Shaping a two-helix minibinder against an HNH endonuclease

Our starting design is a 70-residue minibinder, two helices joined by a loop, lying across strands, loops and a helix of an HNH endonuclease.

Target: MPIRPENRKRYPPNWSEISDRIRFVRAGRMCECRGECGRDHAGDDTDIAWQAWLTEDGIAEVSPGRCTAVHDWPNPRTGSKVVLTVAHLNHTPEDCADENLRAMCQGCHLHYDREHHAQTAAATRRAAAEAQMRPLFYVTSGLDEFHPDTTRNP

Starting design: MNLSKEEQKEILEEVMEELKEEMIALRIEMAKVYEAAGGKPDSKEYLEAFGRYAKVNQESQAVHRAYKAL

This is the structural model for those sequences.
Amino acid sequence: MPIRPENRKRYPPNWSEISDRIRFVRAGRMCECRGECGRDHAGDDTDIAWQAWLTEDGIAEVSPGRCTAVHDWPNPRTGSKVVLTVAHLNHTPEDCADENLRAMCQGCHLHYDREHHAQTAAATRRAAAEAQMRPLFYVTSGLDEFHPDTTRNP
Amino acid sequence: MNLSKEEQKEILEEVMEELKEEMIALRIEMAKVYEAAGGKPDSKEYLEAFGRYAKVNQESQAVHRAYKAL
């Protein structure tokens, strides 16, 4: 999904340069998902996908890749052309440290965002329930006056 | 001249290590070529550098398959 206009200012002015470097230098046109999206990338060939990545310092590393999608190639799972985009692992567009960025094919990126949305919704419900049950802060930050119902949050 | 299973595994392990080193070198070369081509992901030079890496990666996958089959 393209960046919504109200979110553009959350991205640095050089975002296109950062994105291109992550996708075409560090990732080398290959999806960097190692299972973070929650999907099973297993196939006959995925257990031997030894791929080399570059770090920001130019140090190459080799590790098994779980996703085999390559930018501009047909996706082996779907046949659709792969377009790499850059995911923020902590879902914070302002945090563009290289370790927070991951080049992902469309499927991995979409599924990775779905996992975050589900976790965020659960965290929001829990925070709202806790606000209803107790003051914003404990004086002792401890269990001296623990509210009995706080242990039964969904 | 027939090699033992153990000798074949040792040879394939050495080949796998050599291919890893080659993939690392080719990825470094890809980065240099990308920059020299003006940061253009569709440049001929960059795509050819990726092709060299992809060929070695395919060889590495074939060697791992042969190793697993022993």
């Amino acid at each position: 999904m393209p960046i919504r206009p109200e979110n553009r200012k959350r991205y640095p002015p050089n975002w296109s340069e950062i994105s291109d470097r992550i996708r075409f230098v560090r990732a080398g046109r290959m999806c960097e998902c190692r299972g973070e999206c929650g999907r099973d990338h297993a196939g006959d060939d995925t257990d031997i996908a030894w791929q080399a990545w570059l770090t920001e310092d130019g140090i190459a590393e080799v590790s098994p890749g779980r996703c085999t999608a390559v930018h501009d190639w047909p996706n082996p799972r779907t046949g659709s052309k792969v377009v790499l985009t850059v995911a923020h692992l902590n879902h914070t567009p302002e945090d563009c440290a290289d370790e927070n960025l991951r080049a992902m094919c469309q499927g991995c990126h979409l599924h990775y965002d779905r996992e975050h949305h589900a976790q965020t919704a659960a965290a929001t419900r829990r925070a709202a329930a806790e606000a209803q049950m107790r003051p914003l802060f404990y004086v002792t930050s401890g269990l001296d006056e623990f509210h009995p119902d706080t242990t039964r949050n969904p | 001249m027939n090699l033992s299973k153990e000798e074949q595994k040792e040879i394939l392990e050495e080949v796998m290590e050599e291919l890893k080193e080659e993939m690392i070198a080719l990825r470094i070369e890809m980065a240099k070529v990308y920059e020299a081509a003006g940061g253009k992901p569709d440049s001929k030079e960059y795509l050819e550098a990726f092709g060299r890496y992809a060929k070695v990666n395919q060889e590495s996958q074939a060697v791992h398959r042969a190793y697993k089959a022993l």

From the binder's first helix, R27 hydrogen-bonds to the target's backbone, while I24 rests on target A60 and V62. Binder Y34, P41 and Y46 gather around target F24. Along the second helix, F50 lies against target R29, V70 and W73, and H64 meets target W50. Every structure and outcome here is computed, and none is measured. All mutations are in the binder, and each mutant is built from, and compared with, the best design so far.

We begin with F50Y, Y53A and K68M, which are predicted to destabilize the complex severely. The mutant has no reliable placement, so we can only reason from the old contacts. Binder F50 gains a polar hydroxyl, Y53 loses the ring that covered target M30, and K68 loses the charge that paired with target D47.

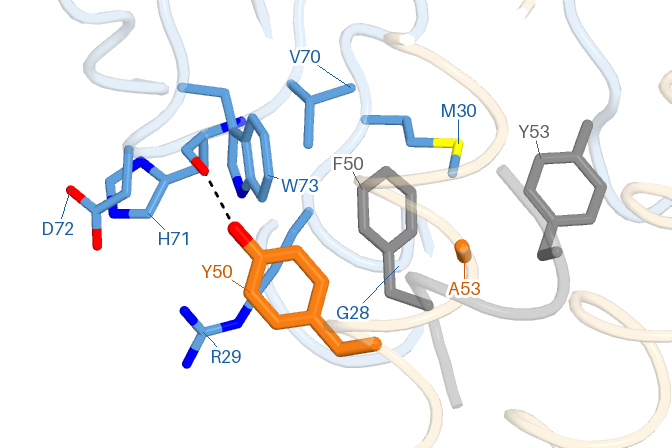
F50Y and Y53A near target R29, M30, V70 and W73, with old side chains gray, new ones orange and target residues blue. In every panel, a dashed line is a polar contact in that particular model; only those that persist from model to model count as bonds in the text.

Next come M23S, A54K and R65Q, which are predicted to be tolerated, with no real change. The small serine still reaches target W50, the lysine lies against target W73, and the glutamine gives up a marginal touch on target I48. We keep the starting design.

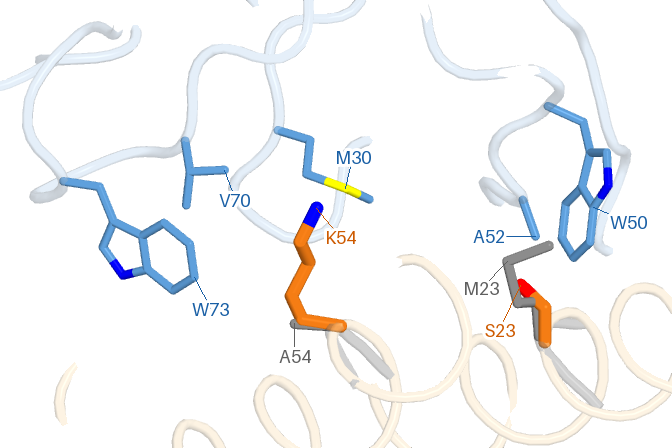
M23S and A54K beside target W50 and W73.

The mutant carrying N57F, Q58F and S60D is expected to be a stronger binder. Where N57 only grazed the target, F57 rests on target M30 and T68, although binder Y53 lets go of that methionine. F58 makes a new contact with target W73, and D60 hydrogen-bonds to target W50. Covering greasy surface with aromatic rings plausibly helps, but we cannot divide the credit. All three mutations go forward in the best design so far.

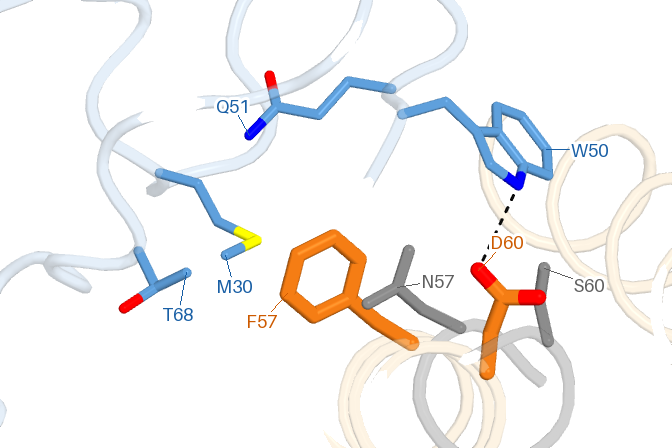
N57F and S60D with target M30, W50, Q51 and T68.

With Y34D, H64K and K68L, affinity is expected to fall sharply, and no dependable pose emerges. Aspartate puts a charge where tyrosine covered target F24 and V25, lysine replaces the ring against target W50, and leucine cannot form salt bridges with target D45 and D47.

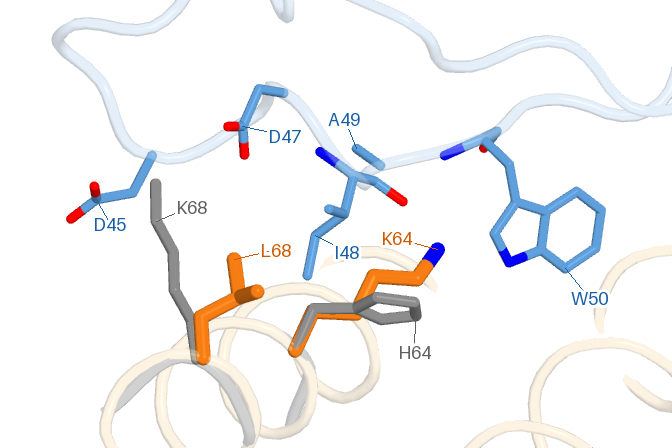
H64K and K68L, laid onto the earlier pose, near target D45, D47, I48 and W50.

Now take K20R, A31L and Y53Q, a combination predicted to be very damaging. Binder K20 lay against target W50 and V62, while A31 and Y53 only brushed the surface. Perhaps leucine is too bulky beside target V25 and L54, but without a trustworthy pose that remains a guess.

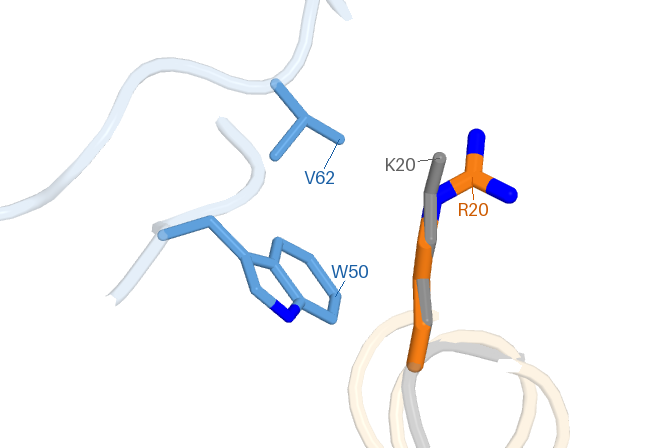
K20R, laid onto the earlier pose, beside target W50 and V62.

L19M, M23S and A54R together are expected to reduce affinity. Position 19 stays out of contact, and serine now hardly reaches target W50. Arginine settles on target W73, while binder F50 and F58 both lose it. A similar lysine was tolerated before F58 arrived, so the long side chain may be competing with the rings.

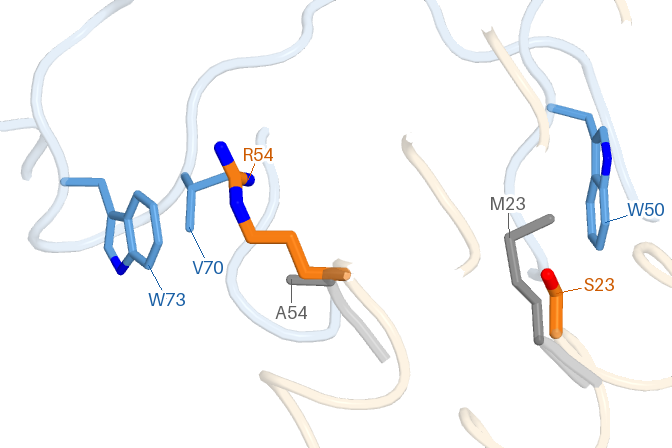
M23S and A54R with target W50, V70 and W73.

Then we have M30Q, A37V and E59A, predicted to stabilize the complex. Glutamine keeps the methionine's contact with target G28 and adds a hydrogen bond to its backbone, something an amide is well suited to do. Binder R27 also bonds to target G28 now, letting go of target R26. Neither V37 nor A59 holds a steady contact, so Q30 is the likeliest contributor, though it is not tested alone. This becomes the best design so far.

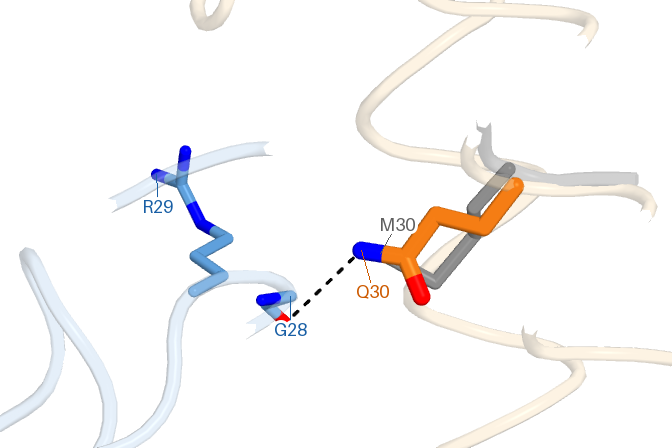
M30Q beside target G28 and R29.

A54D, H64Y and R65F give what is expected to be a much weaker binder, with no convincing pose. Aspartate brings charge near target W73, and the larger tyrosine may not reproduce the histidine's hydrogen bond to target W50. R65 had no steady contact to lose.

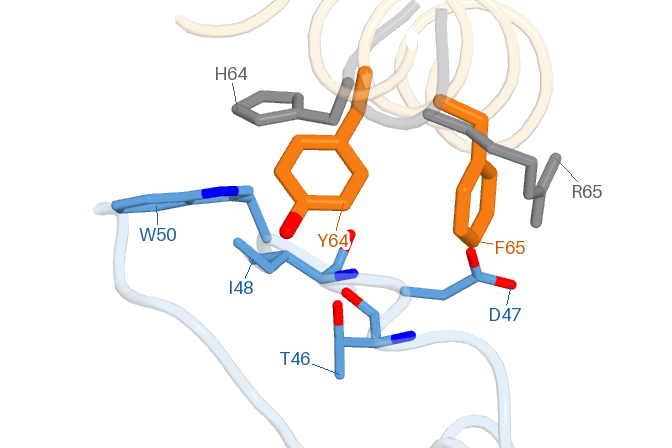
H64Y and R65F, laid onto the earlier pose, near target D47, I48 and W50.

Around the start of the second helix, Y46R, L47F and F50Y are predicted to destabilize the complex greatly. Its arrangement becomes uncertain. Binder Y46 held target F24 by both ring contact and a backbone hydrogen bond, and L47 and F50 leaned on target R29. An arginine so near that target arginine could be repelled.

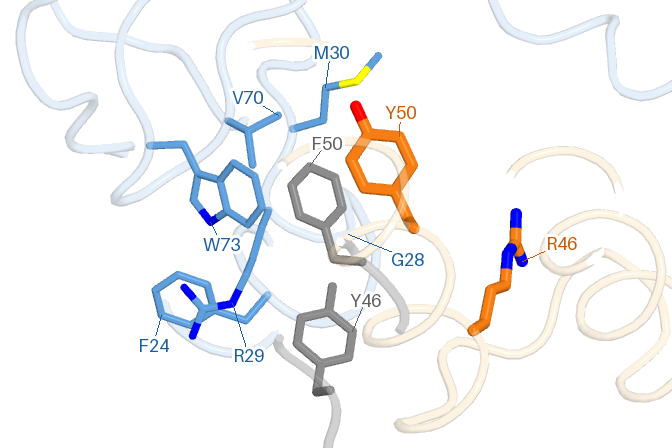
F50Y and Y46R among target F24, R29, M30, V70 and W73.

What about R27E, Q30F and F57L? They are expected to reduce affinity drastically, leaving no credible pose. Glutamate cannot donate arginine's hydrogen bonds to the backbone of target G28 and A52, and phenylalanine cannot replace glutamine's. Leucine also offers less surface than F57, which by now spans target M30, A49, W50, Q51 and T68.

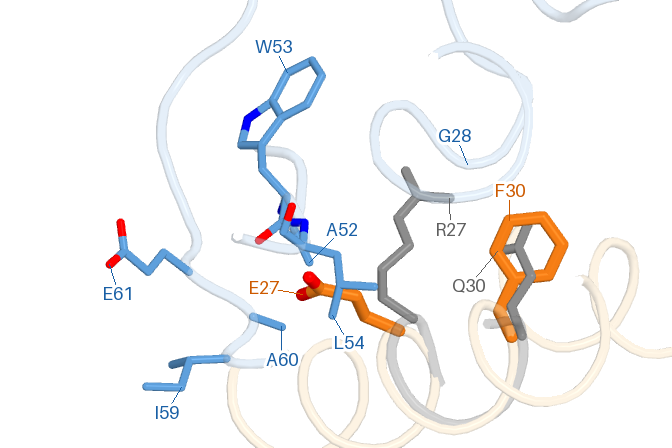
R27E and Q30F, laid onto the earlier pose, near target G28, A52 and L54.

The set K20S, R27V and Y46V is predicted to be highly damaging. No pose is well supported, but all three side chains get shorter. Serine probably falls short of target V62, and the valine side chains cannot hydrogen-bond to the backbone of target G28, A52 or F24.

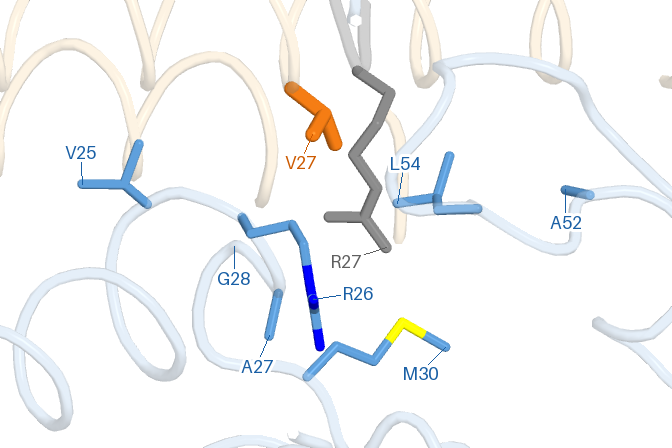
R27V with target V25, G28, A52 and L54.

For I28W, Y53W and R65S, we expect a far weaker binder. W28 touches target L54 in place of A60, and W53 moves to target M30, giving up tyrosine's hydrogen bond to the backbone of target A52. S65 stays out of contact. Binder K20 and I24 lose their hold around target V62, suggesting that the bulky rings push the first helix away.

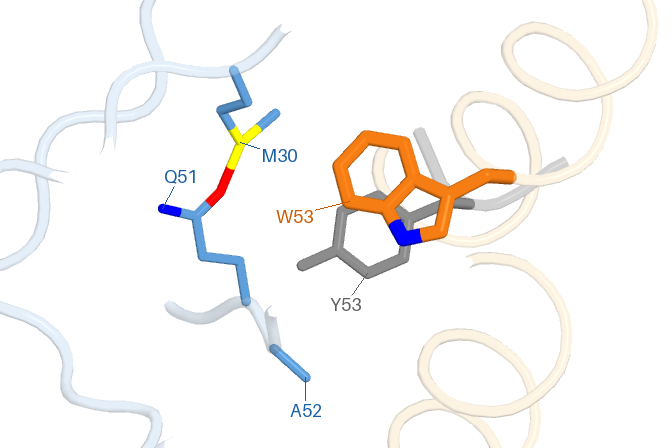
Y53W beside target M30, Q51 and A52.

M23F, I24V and F58Y are predicted to destabilize the complex substantially. F23 does gain contact with target W50 and A52, but the shorter V24 loses target A60 and V62, and Y58 loses target W73. Binder K20 and R27 also slip from target V62 and G28, so the new contact apparently comes at the expense of the wider fit.

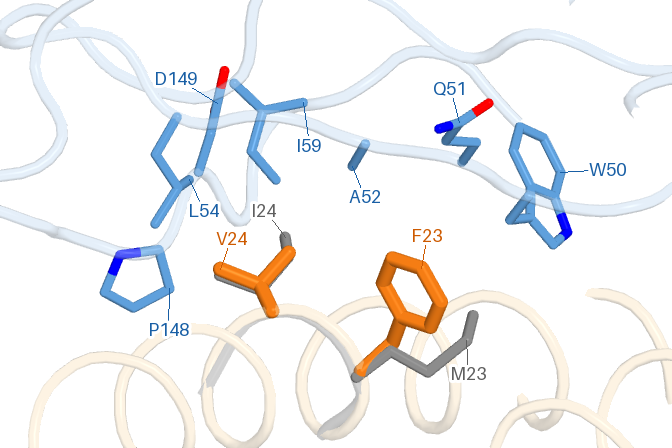
I24V and M23F, with the old binder laid onto the new pose, near target W50, A52 and L54.

Consider I24M, F50M and A54Y, which are expected to reduce affinity. Y54 reaches target M30, V70 and W73 and hydrogen-bonds to the backbone of target T68. Yet the binder shifts: M24 loses target A60 and V62, M50 loses target M30, and R27 leaves target A52. Filling one patch seems to unseat another.

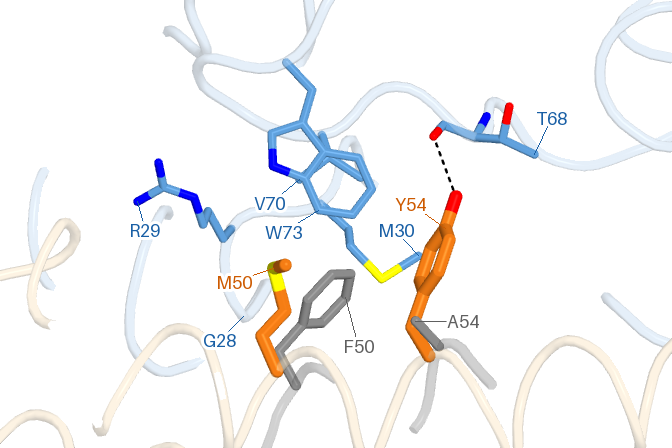
F50M and A54Y with target R29, M30, T68, V70 and W73.

A mutant with K20P, Y46N and A54Q is predicted to be severely damaging, and cannot be placed reliably. Proline tends to break a helix, here where lysine met target V62. Asparagine lacks the ring and reach that Y46 brought to target F24, and glutamine adds bulk beside target W73.

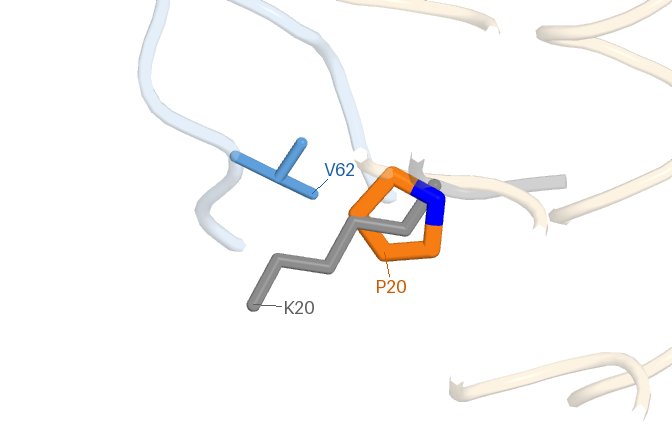
K20P, laid onto the earlier pose, beside target V62.

Combining R27F, F50L and F58M is expected to cost a great deal of affinity. The pose is unresolved, but the mutations remove both rings that lay on target W73, along with the arginine's hydrogen bonds to the target backbone. Each replacement for R27, whether acidic, small or aromatic, lacks those donors.

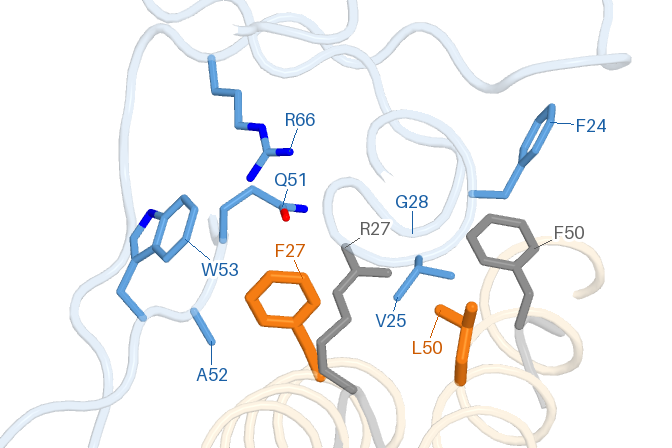
R27F and F50L with target F24, V25, G28 and A52.

A31S, Y34F and L47Y are predicted to destabilize the complex markedly. Serine brushes target V25 and L54 as alanine did, and F34 still covers target F24 and V25. Only the hold of position 47 on target R29 loosens, which hardly explains so large an effect.

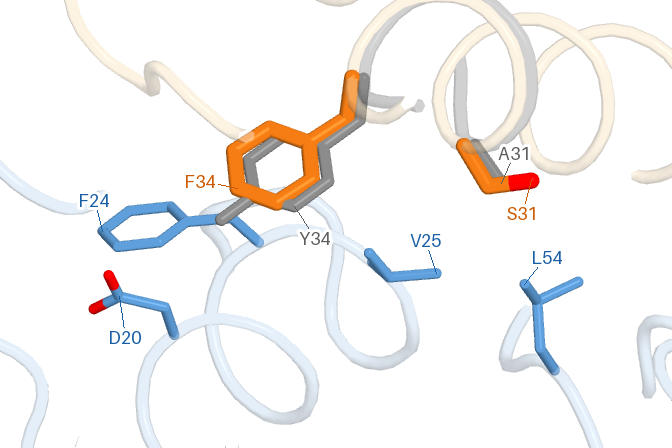
Y34F and A31S near target D20, F24, V25 and L54.

Y34F, L47M and F57K yield an expected binder that is much weaker. F34 again keeps its contacts, M47 only skims target R29, and K57 retains just a light touch on target W50 and Q51. Losing the broad phenylalanine contact is a plausible cause, although the other two mutations may share it.

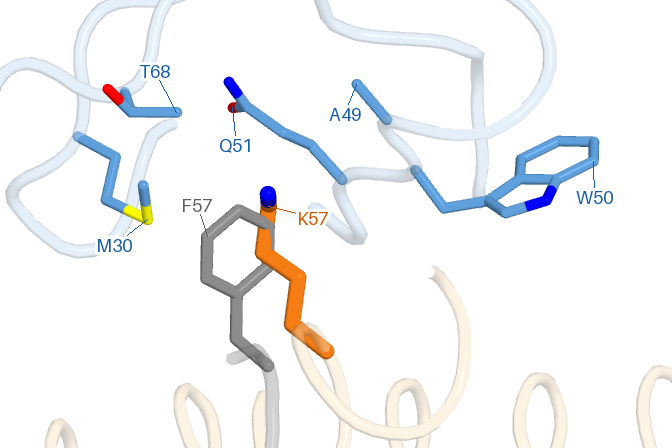
F57K with target M30, A49, W50, Q51 and T68.

The best design overall therefore carries M30Q, A37V, N57F, Q58F, E59A and S60D. It is expected to be a far stronger binder than the start, and its interface is modelled with confidence.

Final design: MNLSKEEQKEILEEVMEELKEEMIALRIEQAKVYEAVGGKPDSKEYLEAFGRYAKVFFADQAVHRAYKAL

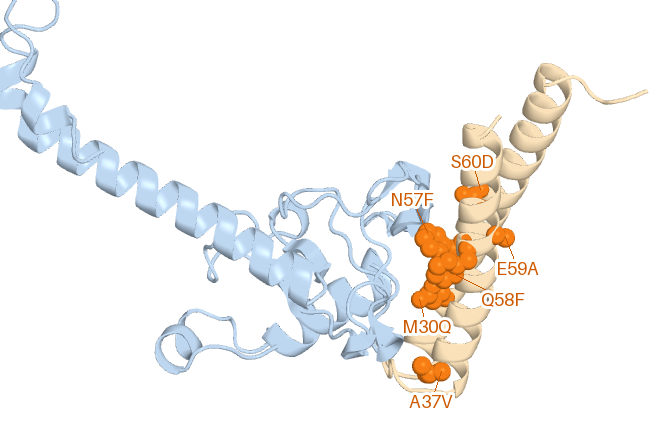
The final complex, with the target pale blue, the binder pale orange and side chains that differ from the start as orange spheres.

So what does this target want? Because the mutations came in groups, our conclusions about single positions are inferences. The predictions favor hydrogen-bond donors facing its backbone: binder R27 and Q30 at target G28, R27 and Y53 at target A52, and Y46 at target F24. They favor phenylalanines at binder positions 50, 57 and 58, covering the patch around target M30 and W73. Around that core, they favor binder K20, I24 and I28 against target A60 and V62, Y34 on target F24, L47 on target R29, and H64 bonded to target W50. They argue against removing those donors, swapping the phenylalanines for other side chains, even tyrosine, and adding bulk at binder positions 28 or 54, where new contacts tend to come with the loss of established ones.